Antibody Fv design against a crAss001_48 related protein from Megasphaera

The site on this Megasphaera crAss001_48 related protein posed a problem of mixed chemistry: its helices placed greasy side chains among acidic and basic ones, so an antibody had to cover nonpolar patches while satisfying the charges beside them. All structures and binding outcomes here were computed, not measured.

Target sequence: MKDYIYRMMDERKDLATKAYALANFLSNTPIVLNDTEKYLMHEQLEIMNRYIDILDARIDNALLKEQKEDEK

Starting Fv: VH: QVQLVQSGAEVKKPGESVKVSCKASGYAFTYFSIHWVRQAPGQGLEWMGWIRPDYGSTQYNEKFKGRVTITADKSTSTAYMELSSLRSEDTAVYYCARYFWPLDYWGQGTTVTVSS VL: DIQMTQSPSSLSASVGDRVTITCKASQNISDYLAWYQQKPGKAPKLLISSADDLQSGVPSRFSGSGSGTDFTLTISSLQPEDFATYFCQQDLSRRATFGQGTKVEIK

Predicted starting complex, target first:
Amino acid sequence: MKDYIYRMMDERKDLATKAYALANFLSNTPIVLNDTEKYLMHEQLEIMNRYIDILDARIDNALLKEQKEDEK
Amino acid sequence: QVQLVQSGAEVKKPGESVKVSCKASGYAFTYFSIHWVRQAPGQGLEWMGWIRPDYGSTQYNEKFKGRVTITADKSTSTAYMELSSLRSEDTAVYYCARYFWPLDYWGQGTTVTVSS
Amino acid sequence: DIQMTQSPSSLSASVGDRVTITCKASQNISDYLAWYQQKPGKAPKLLISSADDLQSGVPSRFSGSGSGTDFTLTISSLQPEDFATYFCQQDLSRRATFGQGTKVEIK
Repeated sequence: MKDYIYRMMDERKDLATKAYALANFLSNTPIVLNDTEKYLMHEQLEIMNRYIDILDARIDNALLKEQKEDEK
Repeated sequence: QVQLVQSGAEVKKPGESVKVSCKASGYAFTYFSIHWVRQAPGQGLEWMGWIRPDYGSTQYNEKFKGRVTITADKSTSTAYMELSSLRSEDTAVYYCARYFWPLDYWGQGTTVTVSS
Repeated sequence: DIQMTQSPSSLSASVGDRVTITCKASQNISDYLAWYQQKPGKAPKLLISSADDLQSGVPSRFSGSGSGTDFTLTISSLQPEDFATYFCQQDLSRRATFGQGTKVEIK
């Protein structure tokens, strides 16, 4: 498996860990957040999740490409 | 505390459809994908597909050839899996599970029995 | 798809025994492997993520090891409540694939 695929997996894992921590904070924090804080943190989480989805799709595509190369 | 509660058992005839619900609580539903996995009696686990509730993107196992549809309702924090054109080999326990590296919380399962 | 092969399919052991279950992936999956425990009539329970990361609330007698294609779940001292079927799962792709399972029976 090519090195850039491993780097995408590592990047995805790091980003997902941070997104989970943010989601958990927003769901369970006893701290009262003002409306601006809530909005910006929810927007940040949405962007992080979309980025994770793109990385997942890139990883899936890369694995499929390697599989086809091995079958030839 | 994260909890996934599924709808009750179903008995169906071949050719019918079934729709199983999975209600999530204790976390931000829209930010985590929900996977559906089934287990036939005495068999292993078979992945069916997933949905990301925030924007509705899905991926399905091609084995089901378009018979499976996964949806989510953000307002009720509920995911749904519908399996159409049921066959006897679709008799199984159907699970929903939250994905976070990997499937960290599972519903209790819904038994679907398909018999003529 | 990435195929996952477990061995053994079943085993019988006494309380206090060290139990080892292996899982082999059809391609390099780095450390993207999870282990699940399933008791009869119950949903699977996540034990280990990332090959060796023990989930919160899981007893320390459970451990995982491996990277690449060969992975191991170890129970250092088998307890009566460990009677169950154990599954490995690759987590490299969200198109999840599972091992066929290993049934652990207590003598």

Numbering runs sequentially along each chain. Binder residues are marked HC (heavy chain) or LC (light chain), and unmarked residues are the target's. Each variant was made from, and compared with, the best design so far, called the baseline.

HC W101M with LC A96F raised predicted affinity greatly and became the baseline. In CDR-H3, the tryptophan had rested against R12 and A16, whereas methionine kept only A16. LC F96 had no steady target contact, like the alanine before it. A flexible side chain may have fitted better at HC 101, or the new ring may have supported the loops, but the swaps were not separated.

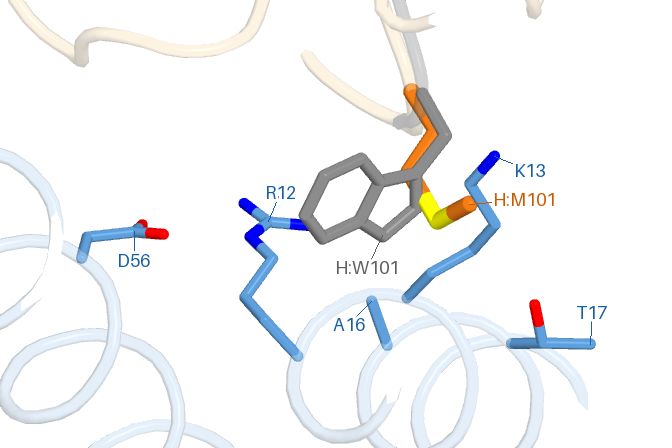
HC W101M near R12, K13, A16, T17 and D56, with the old side chain gray, the new one orange and target residues blue. Throughout, dashed lines are the polar contacts of just the one model drawn; the text counts only contacts that most of the models share.

HC Y55D/F100S was predicted to be deleterious. The CDR-H2 tyrosine had lain against E46 and R50 and hydrogen-bonded to D53; aspartate salt-bridged to R50 but gave up the other two. In CDR-H3, serine hardly reached Y20, which phenylalanine had covered. The new ion pair apparently did not repay the loss of both rings.

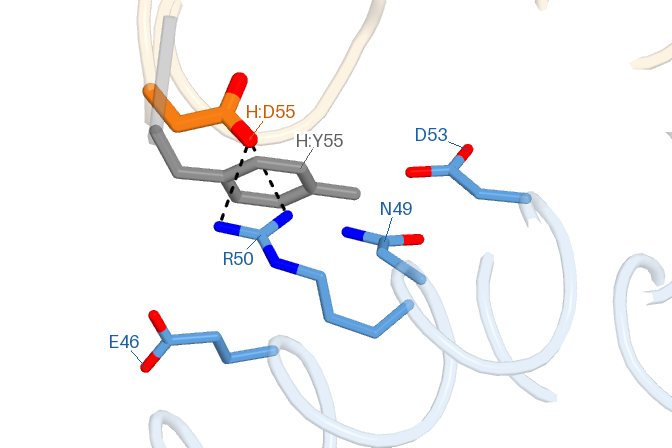
HC Y55D beside E46, N49, R50 and D53.

Predicted affinity fell with LC S30W/S93M. Tryptophan in CDR-L1 spread over M1, Y6 and M9, and methionine in CDR-L3 met D60, L63 and L64. However, the hydrogen bonds from LC S93 to D60 and from LC N28 to Y6 disappeared, which may have outweighed the added packing.

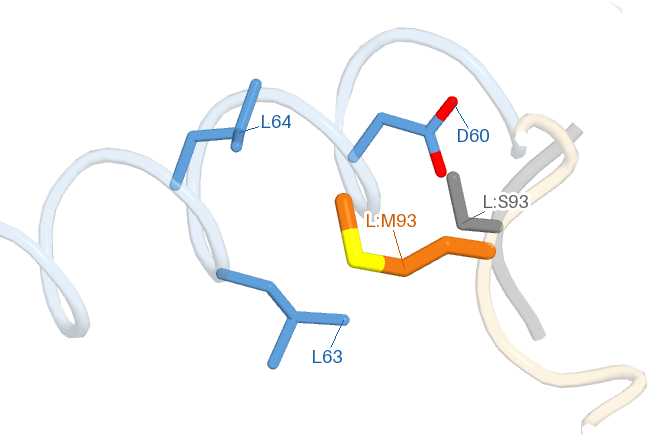
LC S93M beside D60, L63 and L64.

HC Y31R with LC R95S was expected to be a much weaker binder. The CDR-H1 tyrosine had sat among A23, L26, H42 and L45, hydrogen-bonding to H42, while LC R95 had only grazed D60. The variant could not be placed reliably, so its contacts were unknown. A charge would plausibly suit that largely nonpolar patch poorly.

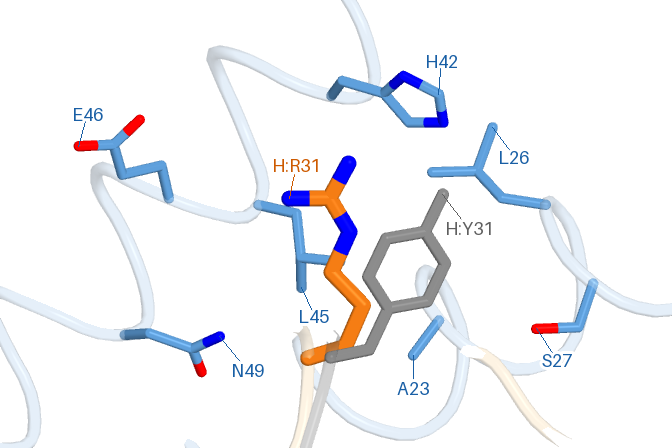
HC Y31R, laid onto the baseline pose, near A23, L26, S27, H42, L45, E46 and N49.

HC R52Y/Y55W lowered predicted affinity sharply and also left the binding geometry uncertain. In the baseline, HC R52 had salt-bridged to D53 and HC Y55 had hydrogen-bonded to it. The swaps removed both the positive charge and the original hydroxyl, perhaps leaving that carboxylate unsatisfied.

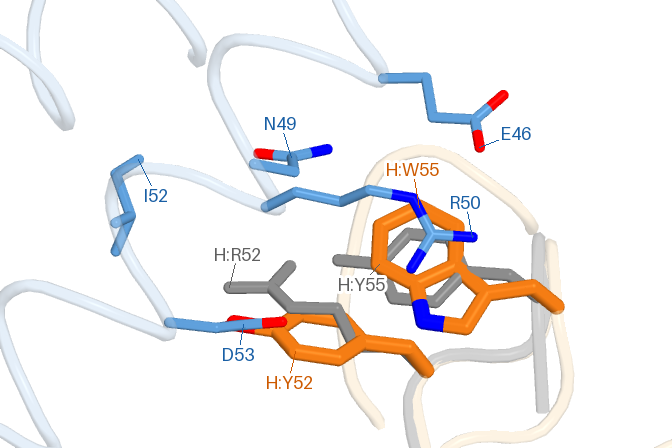
HC R52Y/Y55W, laid onto the baseline pose, near E46, N49, R50, I52 and D53.

HC Y55E with LC L92R was predicted to be strongly deleterious. No dependable model of the complex emerged. The CDR-L3 leucine had nestled against M9, I59 and L63, an unpromising setting for arginine, and glutamate at HC 55 might have been repelled by E46 and D53.

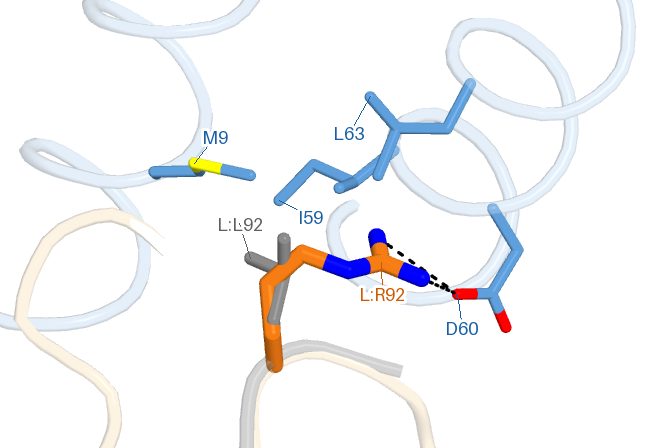
LC L92R near M9, I59, D60 and L63.

Predicted affinity dropped steeply for HC Y55W with LC Y32V. Tryptophan leaned on N49 and R50 but lacked the hydrogen bond to D53. In CDR-L1, tyrosine had covered M9 and K13 and bonded to the M9 backbone; the shorter valine held no steady contact. Either loss could have been responsible.

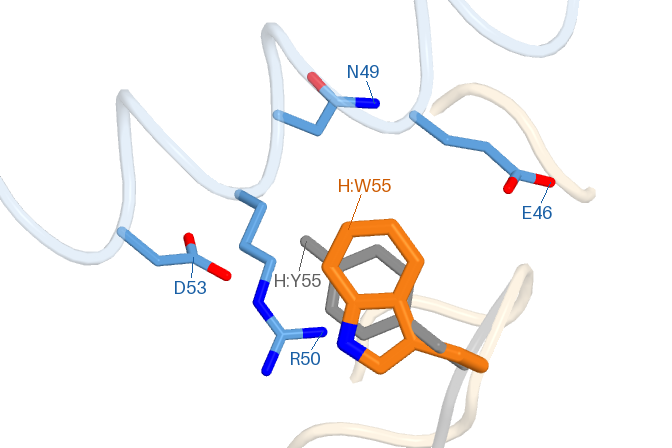
HC Y55W beside E46, N49, R50 and D53.

HC F29I/F100Y was expected to be a stronger binder and became the baseline. Neither side chain at HC 29 steadily touched the target, and tyrosine at HC 100 stayed against Y20 as phenylalanine had. The contacts did not explain the gain.

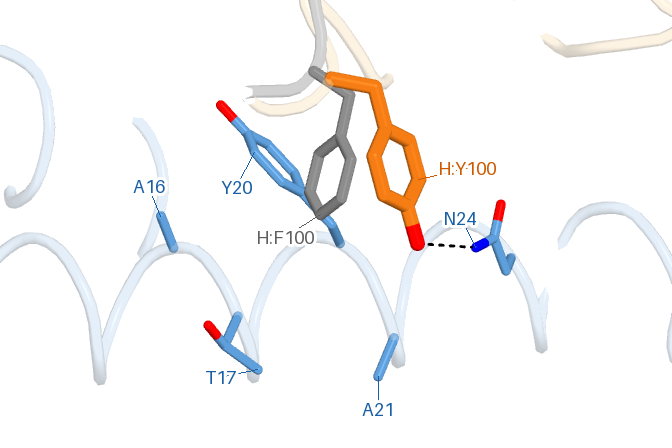
HC F100Y near A16, T17, Y20, A21 and N24.

HC Y31M/Y55R caused a large fall in predicted affinity. Methionine retained A23 but let go of L26, H42 and L45. Arginine formed a salt bridge with E46, yet lost the hydrogen bond to D53 and brought its charge close to R50. Thinner packing and repulsion were both plausible costs.

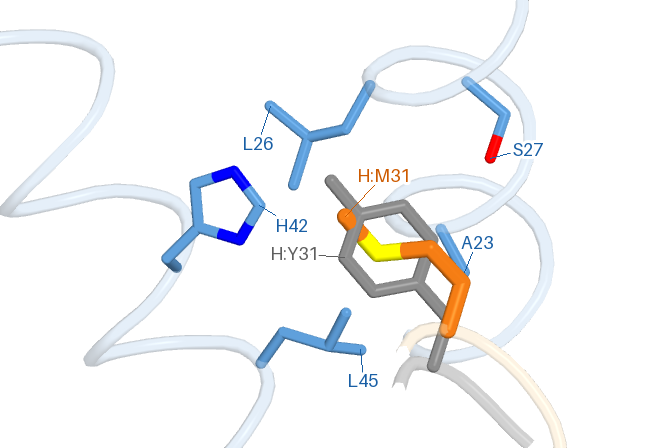
HC Y31M near A23, L26, S27, H42 and L45.

HC M101W with LC L92F was predicted to be deleterious. The restored tryptophan regained R12, and phenylalanine kept M9 and L63 while adding M1 and a backbone hydrogen bond to R12. LC N28 lost touch with M1. The contacts offered no clear explanation, though the result fitted a preference for methionine at HC 101.

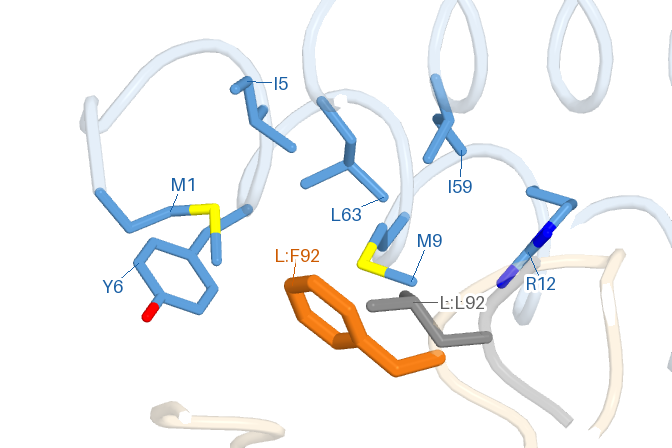
LC L92F near M1, I5, Y6, M9, R12, I59 and L63.

Predicted affinity rose with HC Y99E and LC N28S, and this variant became the baseline. In CDR-H3, a tyrosine that had merely brushed R12 gave way to a glutamate that hydrogen-bonded to Y20 and lay against it. Serine in CDR-L1 gave up M1 but preserved the hydrogen bond to Y6. HC A28 also gained a backbone bond to S27. A carboxylate is a good acceptor for a tyrosine hydroxyl, so the Y20 bond may have contributed.

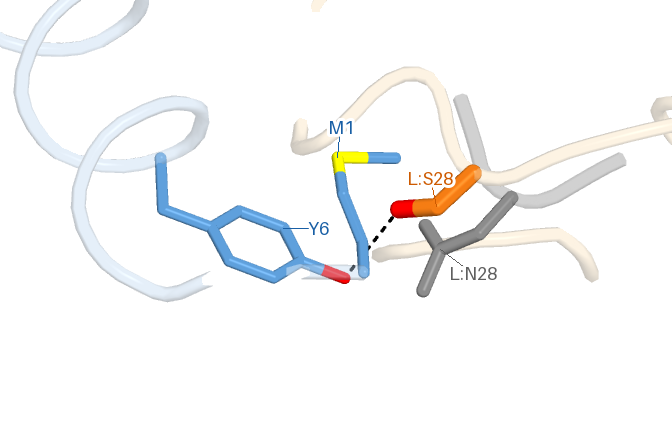
LC N28S beside M1 and Y6.

LC L92Q/R95N was expected to be a far weaker binder. Glutamine kept M9 but lost I59, asparagine gave up a marginal contact with D60, and LC S28 no longer bonded to Y6. A polar amide probably suited the greasy patch less well than leucine, although LC R95 may also have mattered.

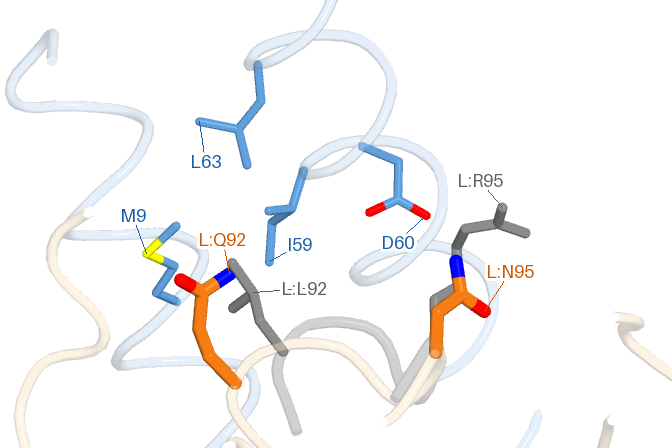
LC L92Q/R95N near M9, I59, D60 and L63.

HC Y27D with LC S93G lowered predicted affinity. HC 27, in CDR-H1, remained at the fringe of S27 and N28, but neighboring HC A28 lost its hold on S27. Glycine lacked the serine's hydrogen bonds to D60 and the D56 backbone, again suggesting a role for that hydroxyl.

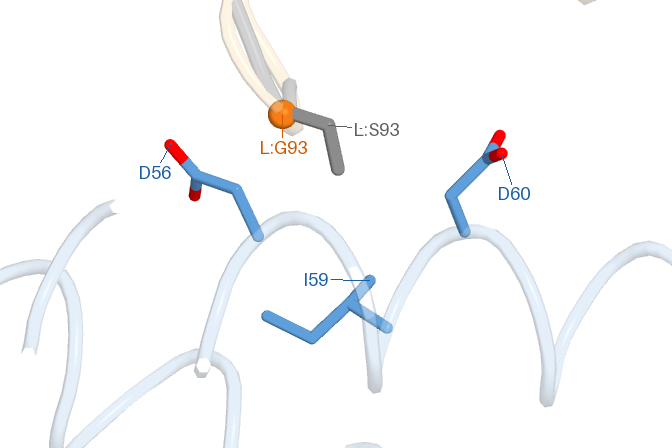
LC S93G near D56, I59 and D60.

HC D54S/Y100F was predicted to be highly deleterious. Serine in CDR-H2 removed a negative charge near E46, but also the aspartate's hydrogen bond to H42. Phenylalanine still rested on Y20, while HC F32 lost N24 and S27. New interactions, including a salt bridge from HC E99 to R12, apparently did not compensate.

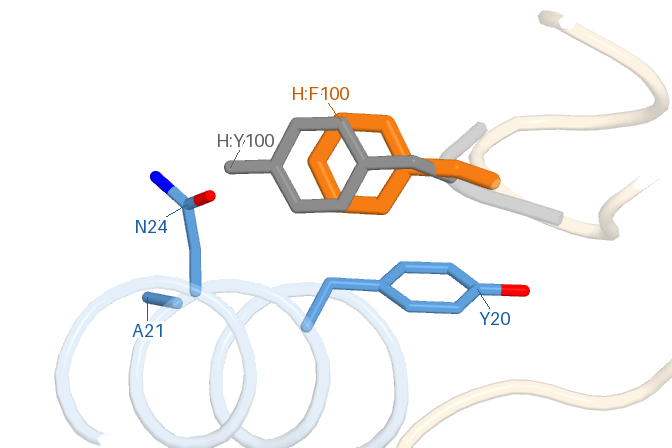
HC Y100F near Y20, A21 and N24.

HC Y31F/S57Y was expected to be a weaker binder. Phenylalanine met the same residues as tyrosine (A23, L26, S27, H42 and L45), and the new CDR-H2 ring settled against D53, which serine had scarcely reached. These contacts did not account for the decline.

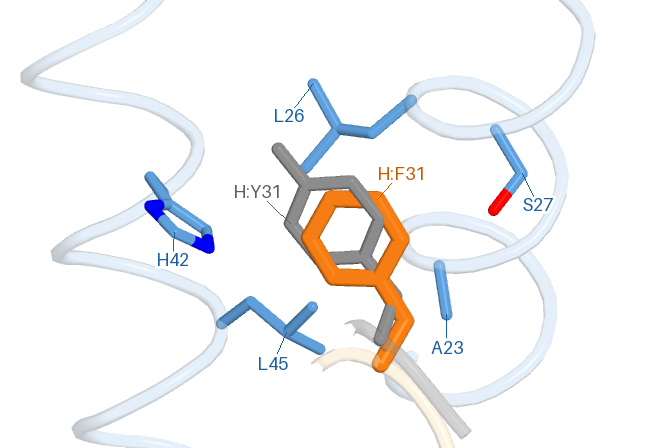
HC Y31F near A23, L26, S27, H42 and L45.

The best design overall carried HC F29I/Y99E/F100Y/W101M and LC N28S/A96F. It had a confidently modelled interface and much higher predicted affinity than the starting Fv.

Final Fv: VH: QVQLVQSGAEVKKPGESVKVSCKASGYAITYFSIHWVRQAPGQGLEWMGWIRPDYGSTQYNEKFKGRVTITADKSTSTAYMELSSLRSEDTAVYYCAREYMPLDYWGQGTTVTVSS VL: DIQMTQSPSSLSASVGDRVTITCKASQSISDYLAWYQQKPGKAPKLLISSADDLQSGVPSRFSGSGSGTDFTLTISSLQPEDFATYFCQQDLSRRFTFGQGTKVEIK

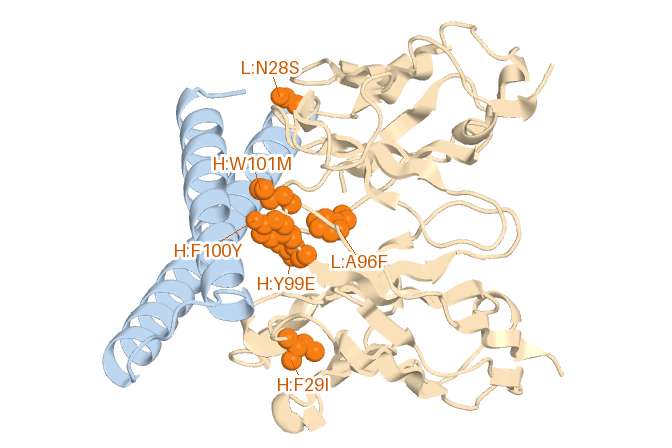
The final complex, with the target pale blue, the binder pale orange and side chains that differ from the start as orange spheres.

Because swaps came in pairs, preferences at single positions remained inferences. On nonpolar surface, the predictions favored tyrosine at HC 31 against A23, L26 and L45, leucine at LC 92 against M9 and I59, and tyrosine at LC 32 over M9 and K13. Around Y20, they favored an acceptor at HC E99, a ring at HC Y100 and a flexible nonpolar chain at HC M101. The preferred polar partners were HC R52 and HC Y55 for D53, HC D54 for H42, and small hydroxyls at LC S28 for Y6 and LC S93 for D60. The changes to avoid were charged or polar groups on the greasy patches, replacement of HC Y55, and added bulk at the expense of a hydrogen bond.